Tuning a nanobody against a DprA winged helix domain

The target is a DprA winged helix domain-containing protein from Hydrogenophaga: MLYTKTPQAWSTLPHPDVLGREAHTVILMANGRRSLRELSLLIGSDVTDLAFELCESGYLQPAAPAAQEQLLNE

The starting nanobody, numbered sequentially along its chain, is: EVQLQASGGGFVQPGGSLRLSCAASGAKVRVDFAGWFRQAPGKEREFVSAIEDNGDDTHYYADSVKGRFTISRDNSKNTVYLQMNSLRAEDTATYYCAWEIDDDSGGEYIYWGQGTQVTVSS

Backbone model:
Amino acid sequence: MLYTKTPQAWSTLPHPDVLGREAHTVILMANGRRSLRELSLLIGSDVTDLAFELCESGYLQPAAPAAQEQLLNE
Amino acid sequence: EVQLQASGGGFVQPGGSLRLSCAASGAKVRVDFAGWFRQAPGKEREFVSAIEDNGDDTHYYADSVKGRFTISRDNSKNTVYLQMNSLRAEDTATYYCAWEIDDDSGGEYIYWGQGTQVTVSS
Repeated sequence: MLYTKTPQAWSTLPHPDVLGREAHTVILMANGRRSLRELSLLIGSDVTDLAFELCESGYLQPAAPAAQEQLLNE
Repeated sequence: EVQLQASGGGFVQPGGSLRLSCAASGAKVRVDFAGWFRQAPGKEREFVSAIEDNGDDTHYYADSVKGRFTISRDNSKNTVYLQMNSLRAEDTATYYCAWEIDDDSGGEYIYWGQGTQVTVSS
């Protein structure tokens, strides 16, 4: 799953203390081109659960082609 | 080292227009996004607009500026622009450009330019 930023994410980028450094870094690096594995390697810890939480909280959204998104929603 | 040069600020009456520019220079500039943030005295820095490379350029705007501001870039000059139309007093702020750039150690950094002052007043 690839994630990209929502408008809420852009508003939080100048304020790293709101969500903490790890969450802020995940948001910063989520550009729709980095997998969760790549993000975890770059950050140095498994961020799979954190990315899901950020998505549910409205900071991240899936960056999927419509066909891929349709297939994954079974 | 990456250097960011922001320009185009000034004094303008309500309803007026300004165009901000932010040029990036430096070896091997790898850019995931470029954008604009602003800070008025006594307030926190806030998001204005950004272009992010998601495989194609995606343009983002804060709700307060949608329909009035347009972000664009000129890849040949490594420059991002903010066209500001229908300016209002609440747009008065120091405007900072920001670029996300990979460093040599594989980390991600936001580089901030010097601010350019925009003042909207009668």

All structures and outcomes here are computed predictions of the binding interface, not measurements.

Round 1 tries p.Ala50Gly + p.Asp53Ser + p.Glu108Asn on the starting design, our first incumbent. In CDR2, Ala50 rests against target Trp10 and Asp53 makes a backbone hydrogen bond with target Arg33. In CDR3, Glu108 touches target Met29 and forms a salt bridge with target Arg34. Once these mutations are introduced, the predicted interaction weakens. Gly50 and Ser53 only graze their partners, and Asn108 keeps just the Met29 contact. The binder's Asp32 and Asn54 also lose polar links, so the damage may be spread out.

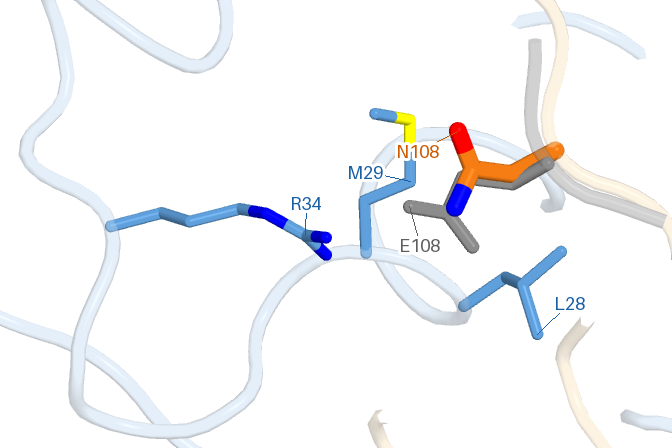
The p.Glu108Asn mutation near target Leu28, Met29 and Arg34, with the old side chain gray, the new one orange and target residues blue. Only one of the repeated predictions is pictured each time, with dashes for its possible hydrogen bonds; the description keeps to bonds found in a majority of the models.

Round 2 changes that same salt-bridging glutamate alone, with p.Glu108Ser. The variant is expected to roughly equal the incumbent in binding. Ser108 still touches target Met29 without the bridge to Arg34, which suggests that the charge is dispensable. The starting design stays.

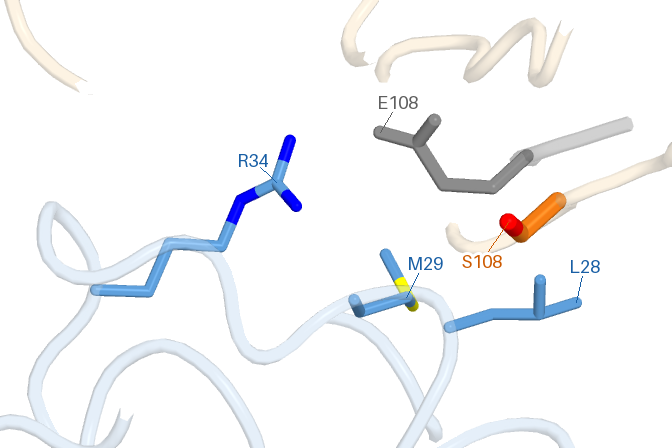
The p.Glu108Ser mutation beside target Leu28, Met29 and Arg34.

Round 3 combines p.Phe33Tyr + p.Asn54Tyr + p.Gly106Ala. Phe33, in CDR1, lies against the target's hydrophobic Trp10, Leu13 and Leu28. Asn54 hydrogen bonds to target Thr4 and the Asn31 backbone, while Gly106 brushes target Leu42. Relative to the incumbent, the set seems to strongly disfavor complex formation. The prediction finds no reliable binding arrangement, so there are no new contacts to read. All three side chains grow, making crowding a possible cause.

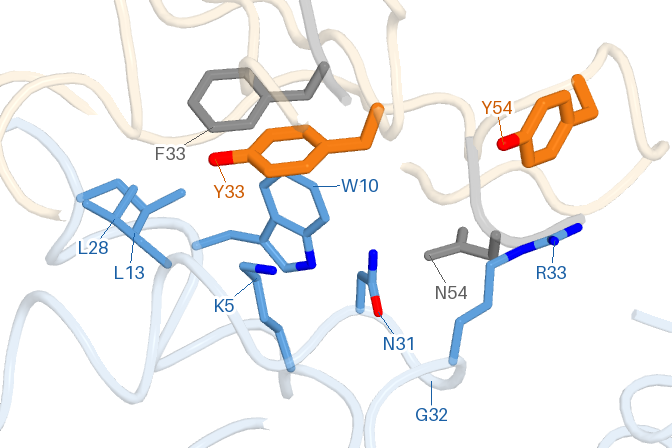
The p.Phe33Tyr and p.Asn54Tyr mutations among target Lys5, Trp10, Leu13, Leu28, Asn31 and Arg33.

Round 4 tests p.Phe33Tyr + p.Glu100Gln + p.Asp102Trp. Besides Phe33 on its hydrophobic patch, this replaces Glu100, which touches target Leu28, and Asp102, which pairs with target Arg34. Predicted affinity is diminished versus the incumbent, and again the binder's placement is uncertain. Tyr33 is common to both rounds, and its hydroxyl may fit poorly among nonpolar groups, though it is never tested alone.

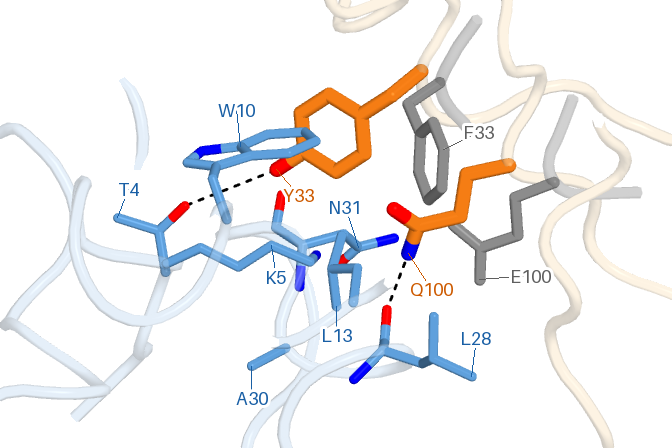
The p.Phe33Tyr and p.Glu100Gln mutations near target Lys5, Trp10, Leu13 and Leu28.

Round 5 brings p.Ala34Asn + p.Glu100Asn + p.Glu108Ser. Ala34 has no consistent target contact, and the two glutamates sit by target Leu28 and Met29. With these in place, the modelled interaction strengthens, and the variant becomes the incumbent. Asn34 makes no lasting contact either, and Asn100 only skims Leu28. Ser108 now touches both Leu28 and Met29 and makes a backbone hydrogen bond with target Arg21. Since the serine alone was neutral, the gain probably needs at least one other mutation, perhaps the removal of charge beside Leu28.

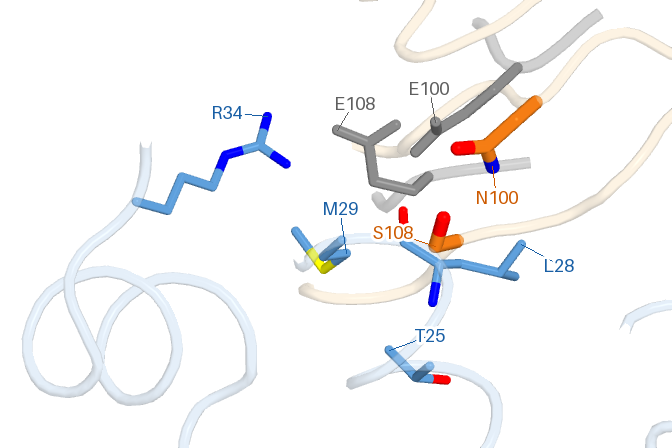
The p.Glu108Ser and p.Glu100Asn mutations near target Thr25, Leu28, Met29 and Arg34.

Round 6 tries p.Asn100Tyr + p.Tyr109Arg, both in CDR3. Asn100 is at the edge of target Leu28, and Tyr109 leans on target Arg21. The variant is expected to bind about as well as the incumbent, which stays. Tyr100 covers target Leu28 and Met29, but the binder's Ser108 lets go of both, and Arg109 merely grazes Leu28. One set of contacts seems to have been traded for another.

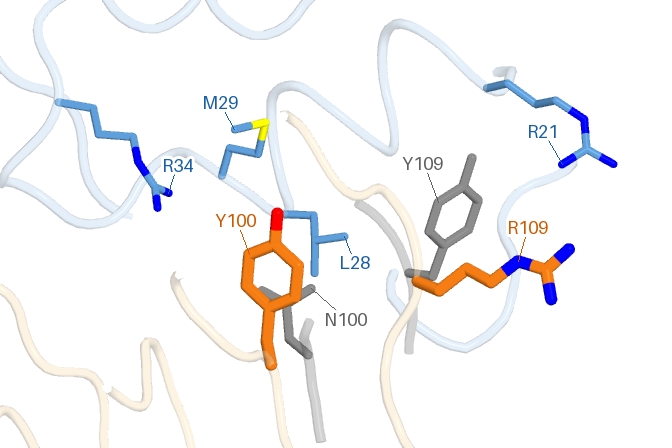
The p.Asn100Tyr and p.Tyr109Arg mutations near target Arg21, Leu28, Met29 and Arg34.

Round 7 pairs p.Arg30Thr + p.Asn54Leu. Arg30, in CDR1, sits near the like charge of target Arg34, while Asn54 touches and hydrogen bonds with target Asn31 and Arg33. Against the incumbent, the pair is predicted to disfavor complex formation. Thr30 has no regular partner, and Leu54 retains only a contact with Asn31. Leucine's side chain cannot hydrogen bond, which may cost more than any relief from charge repulsion.

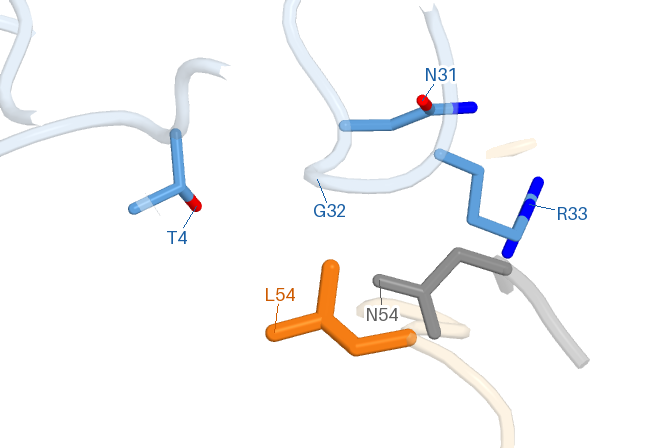
The p.Asn54Leu mutation beside target Thr4, Asn31, Gly32 and Arg33.

Round 8 makes p.Glu52Gln + p.Asn100Val. Glu52, in CDR2, forms a salt bridge with target Lys5 and touches target Asn31, and Asn100 is still only just in reach of target Leu28. Predicted affinity improves, and this variant takes over as incumbent. The binder shifts. Gln52 hydrogen bonds to the target's Thr4, Trp10 and Lys5 backbone, Val100 settles against Leu28, and the binder's Asp32 moves from target Arg34 to pair with Lys5. An amide can both donate and accept hydrogen bonds, and valine suits a leucine neighbor, so either mutation could contribute.

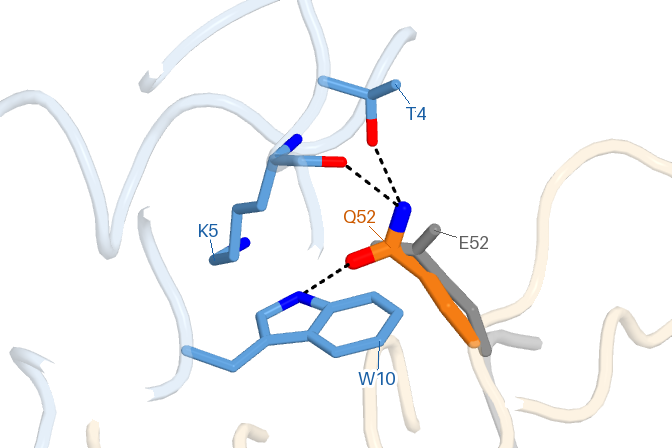
The p.Glu52Gln mutation near target Thr4, Lys5 and Trp10, with the old binder laid onto the new pose.

Round 9 is p.Arg30Phe alone. Arg30 now lies against target Arg33, despite their matching charges. Once phenylalanine is introduced, the computed interaction weakens. Phe30 finds no stable contact. Arginines can stack against each other, so this contact may be worth more than the repulsion costs.

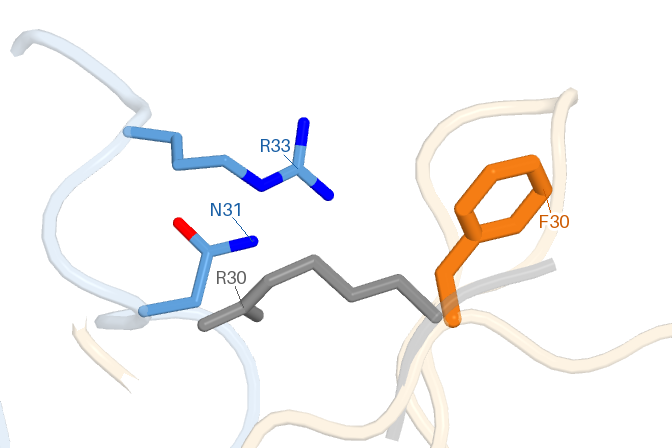
The p.Arg30Phe mutation near target Asn31 and Arg33.

Round 10 tests p.Asp32Gly + p.Asp102Lys + p.Gly107Pro. Asp32 holds the salt bridge to target Lys5, both aspartates touch target Asn31, and Asp102 hydrogen bonds to it. The Gly107 backbone bonds to target Arg34. The variant is expected to fall short of the incumbent in binding. The binder repositions, with Gly32 just reaching target Leu28, Lys102 against target Leu42, and Pro107 against target Arg21 and Thr25. These contacts apparently cannot replace the polar ones given up.

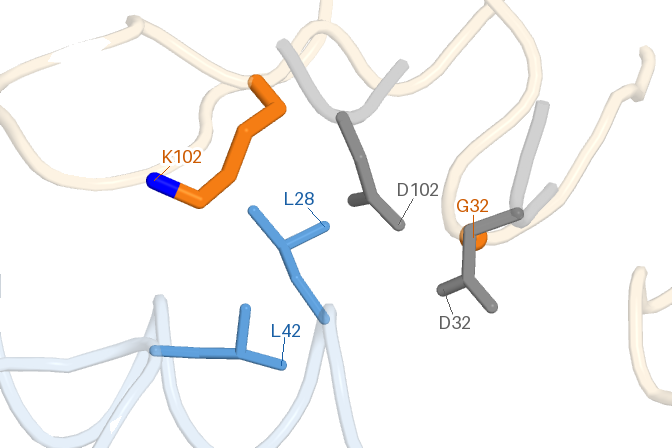
The p.Asp32Gly and p.Asp102Lys mutations near target Leu28 and Leu42, with the old binder laid onto the new pose.

Round 11 tries p.Gly106Trp, at a CDR3 glycine whose backbone hydrogen bonds to target Arg34. The mutation seems to leave predicted complex formation about unchanged, and the incumbent stays. Trp106 makes no lasting target contact, while the backbone of the binder's Asp103 picks up Arg34. The loop can apparently supply that bond from another position.

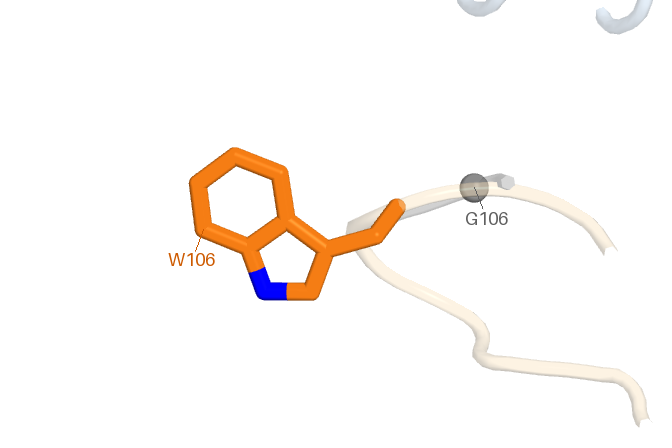
The p.Gly106Trp mutation, with the old binder laid onto the new pose and no target residue close enough to draw.

Round 12 introduces p.Asp32Leu + p.Gly106Leu + p.Ser108Leu. Asp32 pairs with target Lys5, Gly106 and Ser108 both hydrogen bond to target Arg34, and Ser108 also touches target Met29. Predicted affinity drops far below the incumbent's, and no dependable complex emerges. Position 106 has just tolerated tryptophan, so losing the polar side chains at 32 and 108 is the likelier cause.

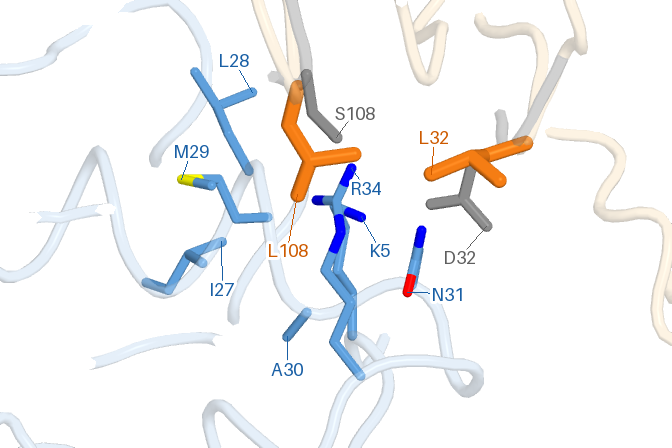
The p.Ser108Leu and p.Asp32Leu mutations near target Lys5, Leu28, Met29, Asn31 and Arg34, with the variant laid onto the earlier design's pose.

Round 13 combines p.Asp32Tyr + p.Gly106Asn + p.Ile110Asn. Alongside the Asp32 salt bridge and the Gly106 backbone bond, this involves CDR3's Ile110, which nestles against target Leu13 and Leu28. With these mutations, the modelled interaction weakens sharply, and the binder's position cannot be trusted. Removing both a charge pair and a hydrophobic contact could explain it, but the effects cannot be separated.

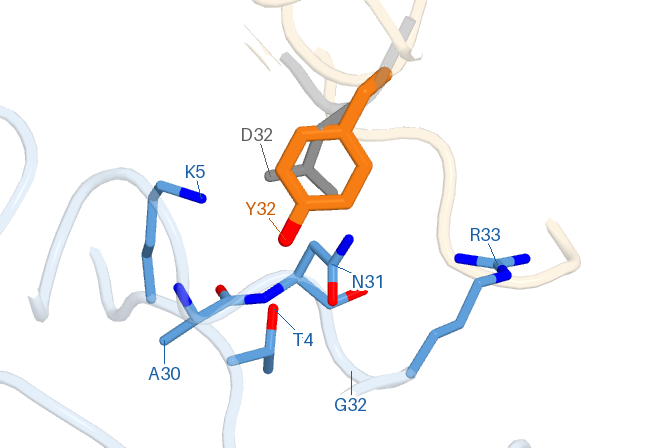
The p.Asp32Tyr mutation near target Thr4, Lys5, Asn31 and Arg33, with the variant laid onto the earlier design's pose.

Round 14 is p.Ser108Ile, replacing the serine that touches target Met29 and hydrogen bonds to target Arg34. The variant is expected to fall far short of the incumbent in binding. Ile108 keeps the Met29 contact but loses the bond. The binder's Asp102 also releases target Asn31, and Gly106 releases Arg34. A branched, nonpolar side chain here probably disturbs the surrounding loop, which would also fit round 12.

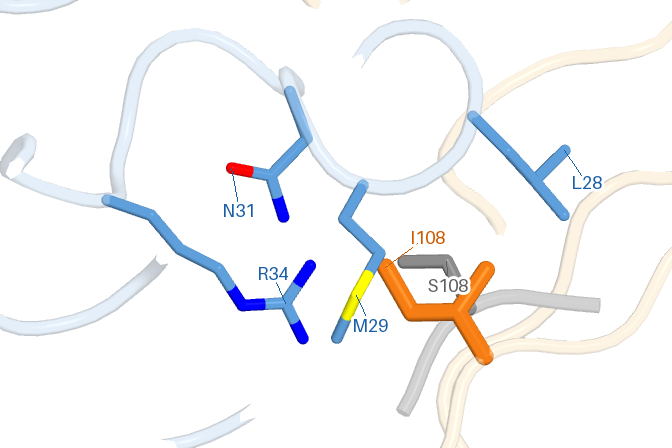
The p.Ser108Ile mutation among target Leu28, Met29, Asn31 and Arg34.

Round 15 is p.Phe33Gly, at the CDR1 ring that now rests on target Trp10 and Leu13. Relative to the incumbent, it is predicted to strongly favor complex formation, and the variant becomes the new incumbent. Gly33 hardly reaches Trp10, but other binder residues engage: Phe47 meets target Ser11, Asn54 hydrogen bonds to target Thr4, and Tyr60 bonds to the target's Lys5 backbone. Gln52 gives up its own bonds to those last two residues. The ring may have been keeping the binder from seating well, consistent with the poor showing of both Tyr33 variants.

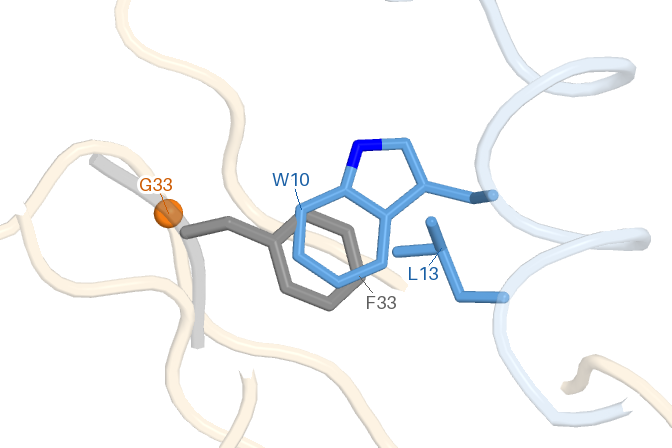
The p.Phe33Gly mutation beside target Trp10 and Leu13.

Round 16 tries p.Arg30Tyr + p.Gly35Pro in CDR1. Arg30 lies against target Arg33, and Gly35 lightly touches target Trp10. Predicted affinity is lower than the incumbent's. Tyr30 keeps the Arg33 contact and Pro35 presses on Trp10, but the binder's Tyr60 loses the target's Lys5 backbone and Thr6. Filling the space beside Trp10 may undo some of the new seating, although the loss of Arg30 could also matter.

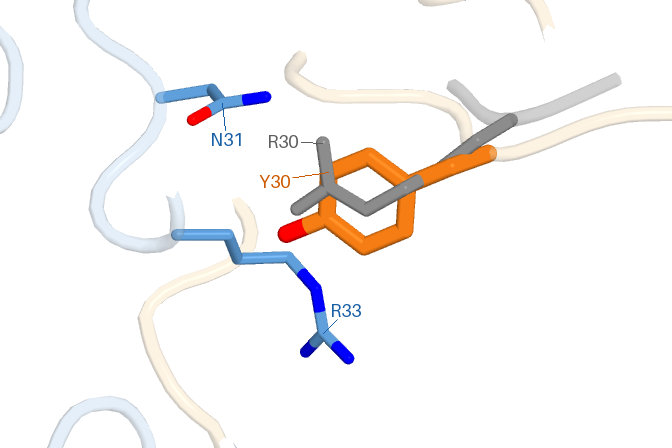
The p.Arg30Tyr mutation near target Asn31 and Arg33.

Round 17 tests p.Arg30Glu + p.Gly106Trp + p.Ser108Trp. Arg30 contacts target Arg33, Gly106 and Ser108 bond to target Arg34, and Ser108 also touches target Leu28 and Met29. Once these are introduced, the predicted interaction weakens. None of the new residues holds a target contact, not even Glu30, whose charge should suit Arg33. The binder's Gly107 loses Arg34, though Asp102 gains a salt bridge to it. Trp106 was neutral earlier, so suspicion falls on the other two mutations.

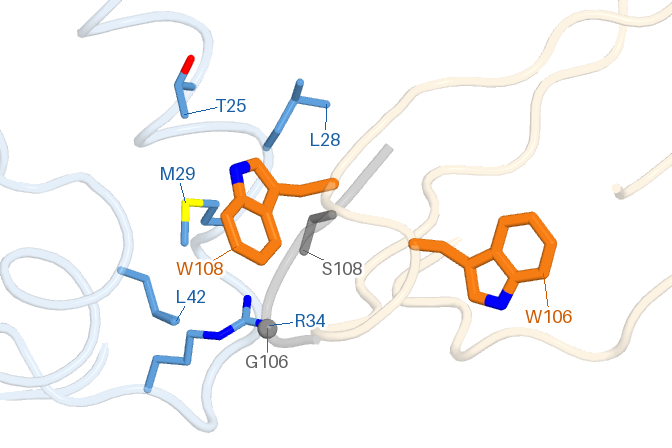
The p.Ser108Trp and p.Gly106Trp mutations near target Thr25, Leu28, Met29, Arg34 and Leu42.

Round 18 pairs p.Asn34Leu + p.Gly35Leu, two CDR1 residues that only brush target Trp10. The variant is expected to bind less well than the incumbent. Leu34 has no consistent partner. Leu35 reaches Trp10, but the binder's Phe37 and Ala50 lose it, and Arg45 loses its side contact with target Pro14. As with proline, a larger residue at 35 seems to displace useful contacts.

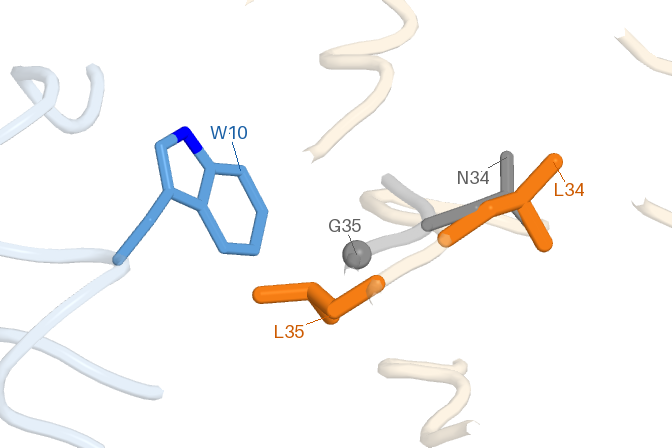
The p.Gly35Leu and p.Asn34Leu mutations beside target Trp10.

Round 19 makes p.Asp32Leu + p.Val100Ile + p.Ser108Asp. Asp32 pairs with target Lys5, Val100 touches target Trp10 and Leu28, and Ser108 spans target Leu28, Met29 and Arg34. Compared with the incumbent, the set seems to disfavor complex formation in the model. Ile100 extends to Lys5 and Asp108 forms a salt bridge with Arg34. However, Leu32 cannot pair with Lys5, Asp108 misses Leu28, and the binder's Asp102 and Gly107 lose their hydrogen bonds. The new bridge apparently does not cover those losses.

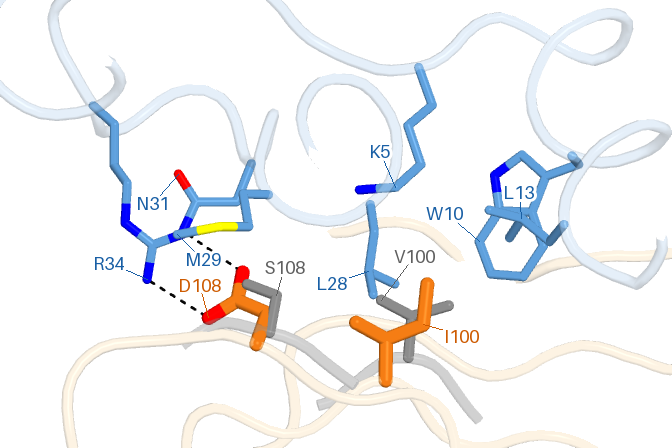
The p.Val100Ile and p.Ser108Asp mutations among target Lys5, Trp10, Leu28, Met29, Asn31 and Arg34.

The best design overall is the one from round 15, carrying p.Phe33Gly + p.Ala34Asn + p.Glu52Gln + p.Asn100Val + p.Glu108Ser, where position 100 began as glutamate and passed through asparagine. Its interface is confidently modelled, and it is predicted to bind far better than the starting design.

Its sequence is: EVQLQASGGGFVQPGGSLRLSCAASGAKVRVDGNGWFRQAPGKEREFVSAIQDNGDDTHYYADSVKGRFTISRDNSKNTVYLQMNSLRAEDTATYYCAWVIDDDSGGSYIYWGQGTQVTVSS

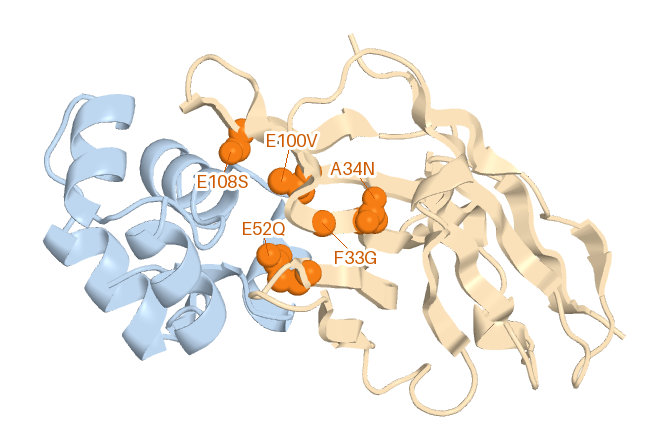
The whole final complex, with the target pale blue, the binder pale orange and side chains that differ from the start as orange spheres.

For this target, the predictions favor surrounding its Trp10 with the binder's framework aromatics Phe37, Phe47 and Tyr60, along with Ala50 and Gln52, while glycines at 33 and 35 leave room. Nonpolar Val100 and Ile110 cover target Leu28, with Ile110 also reaching Leu13. The binder's Arg45 and Trp112 hold the edge at target Pro14.

Around that center, they favor polar groups matched to their partners: binder Asp32 with target Lys5, Asn54 with target Thr4, and Asp102 with target Asn31. A small serine at 108 fits against target Leu28 and Met29 and joins the CDR3 backbone in holding target Arg34. The binder's Arg30 looks worth keeping despite its positive neighbor, since every variant replacing it scored lower.

The predictions argue against an aromatic ring at binder position 33 and a bulky hydrophobic residue at 108. With less certainty, because these were only tried in combinations, they also argue against enlarging 35 or removing Asp32. Extra salt bridges and bigger side chains are no guarantee here, and the largest predicted gain comes from taking a side chain away.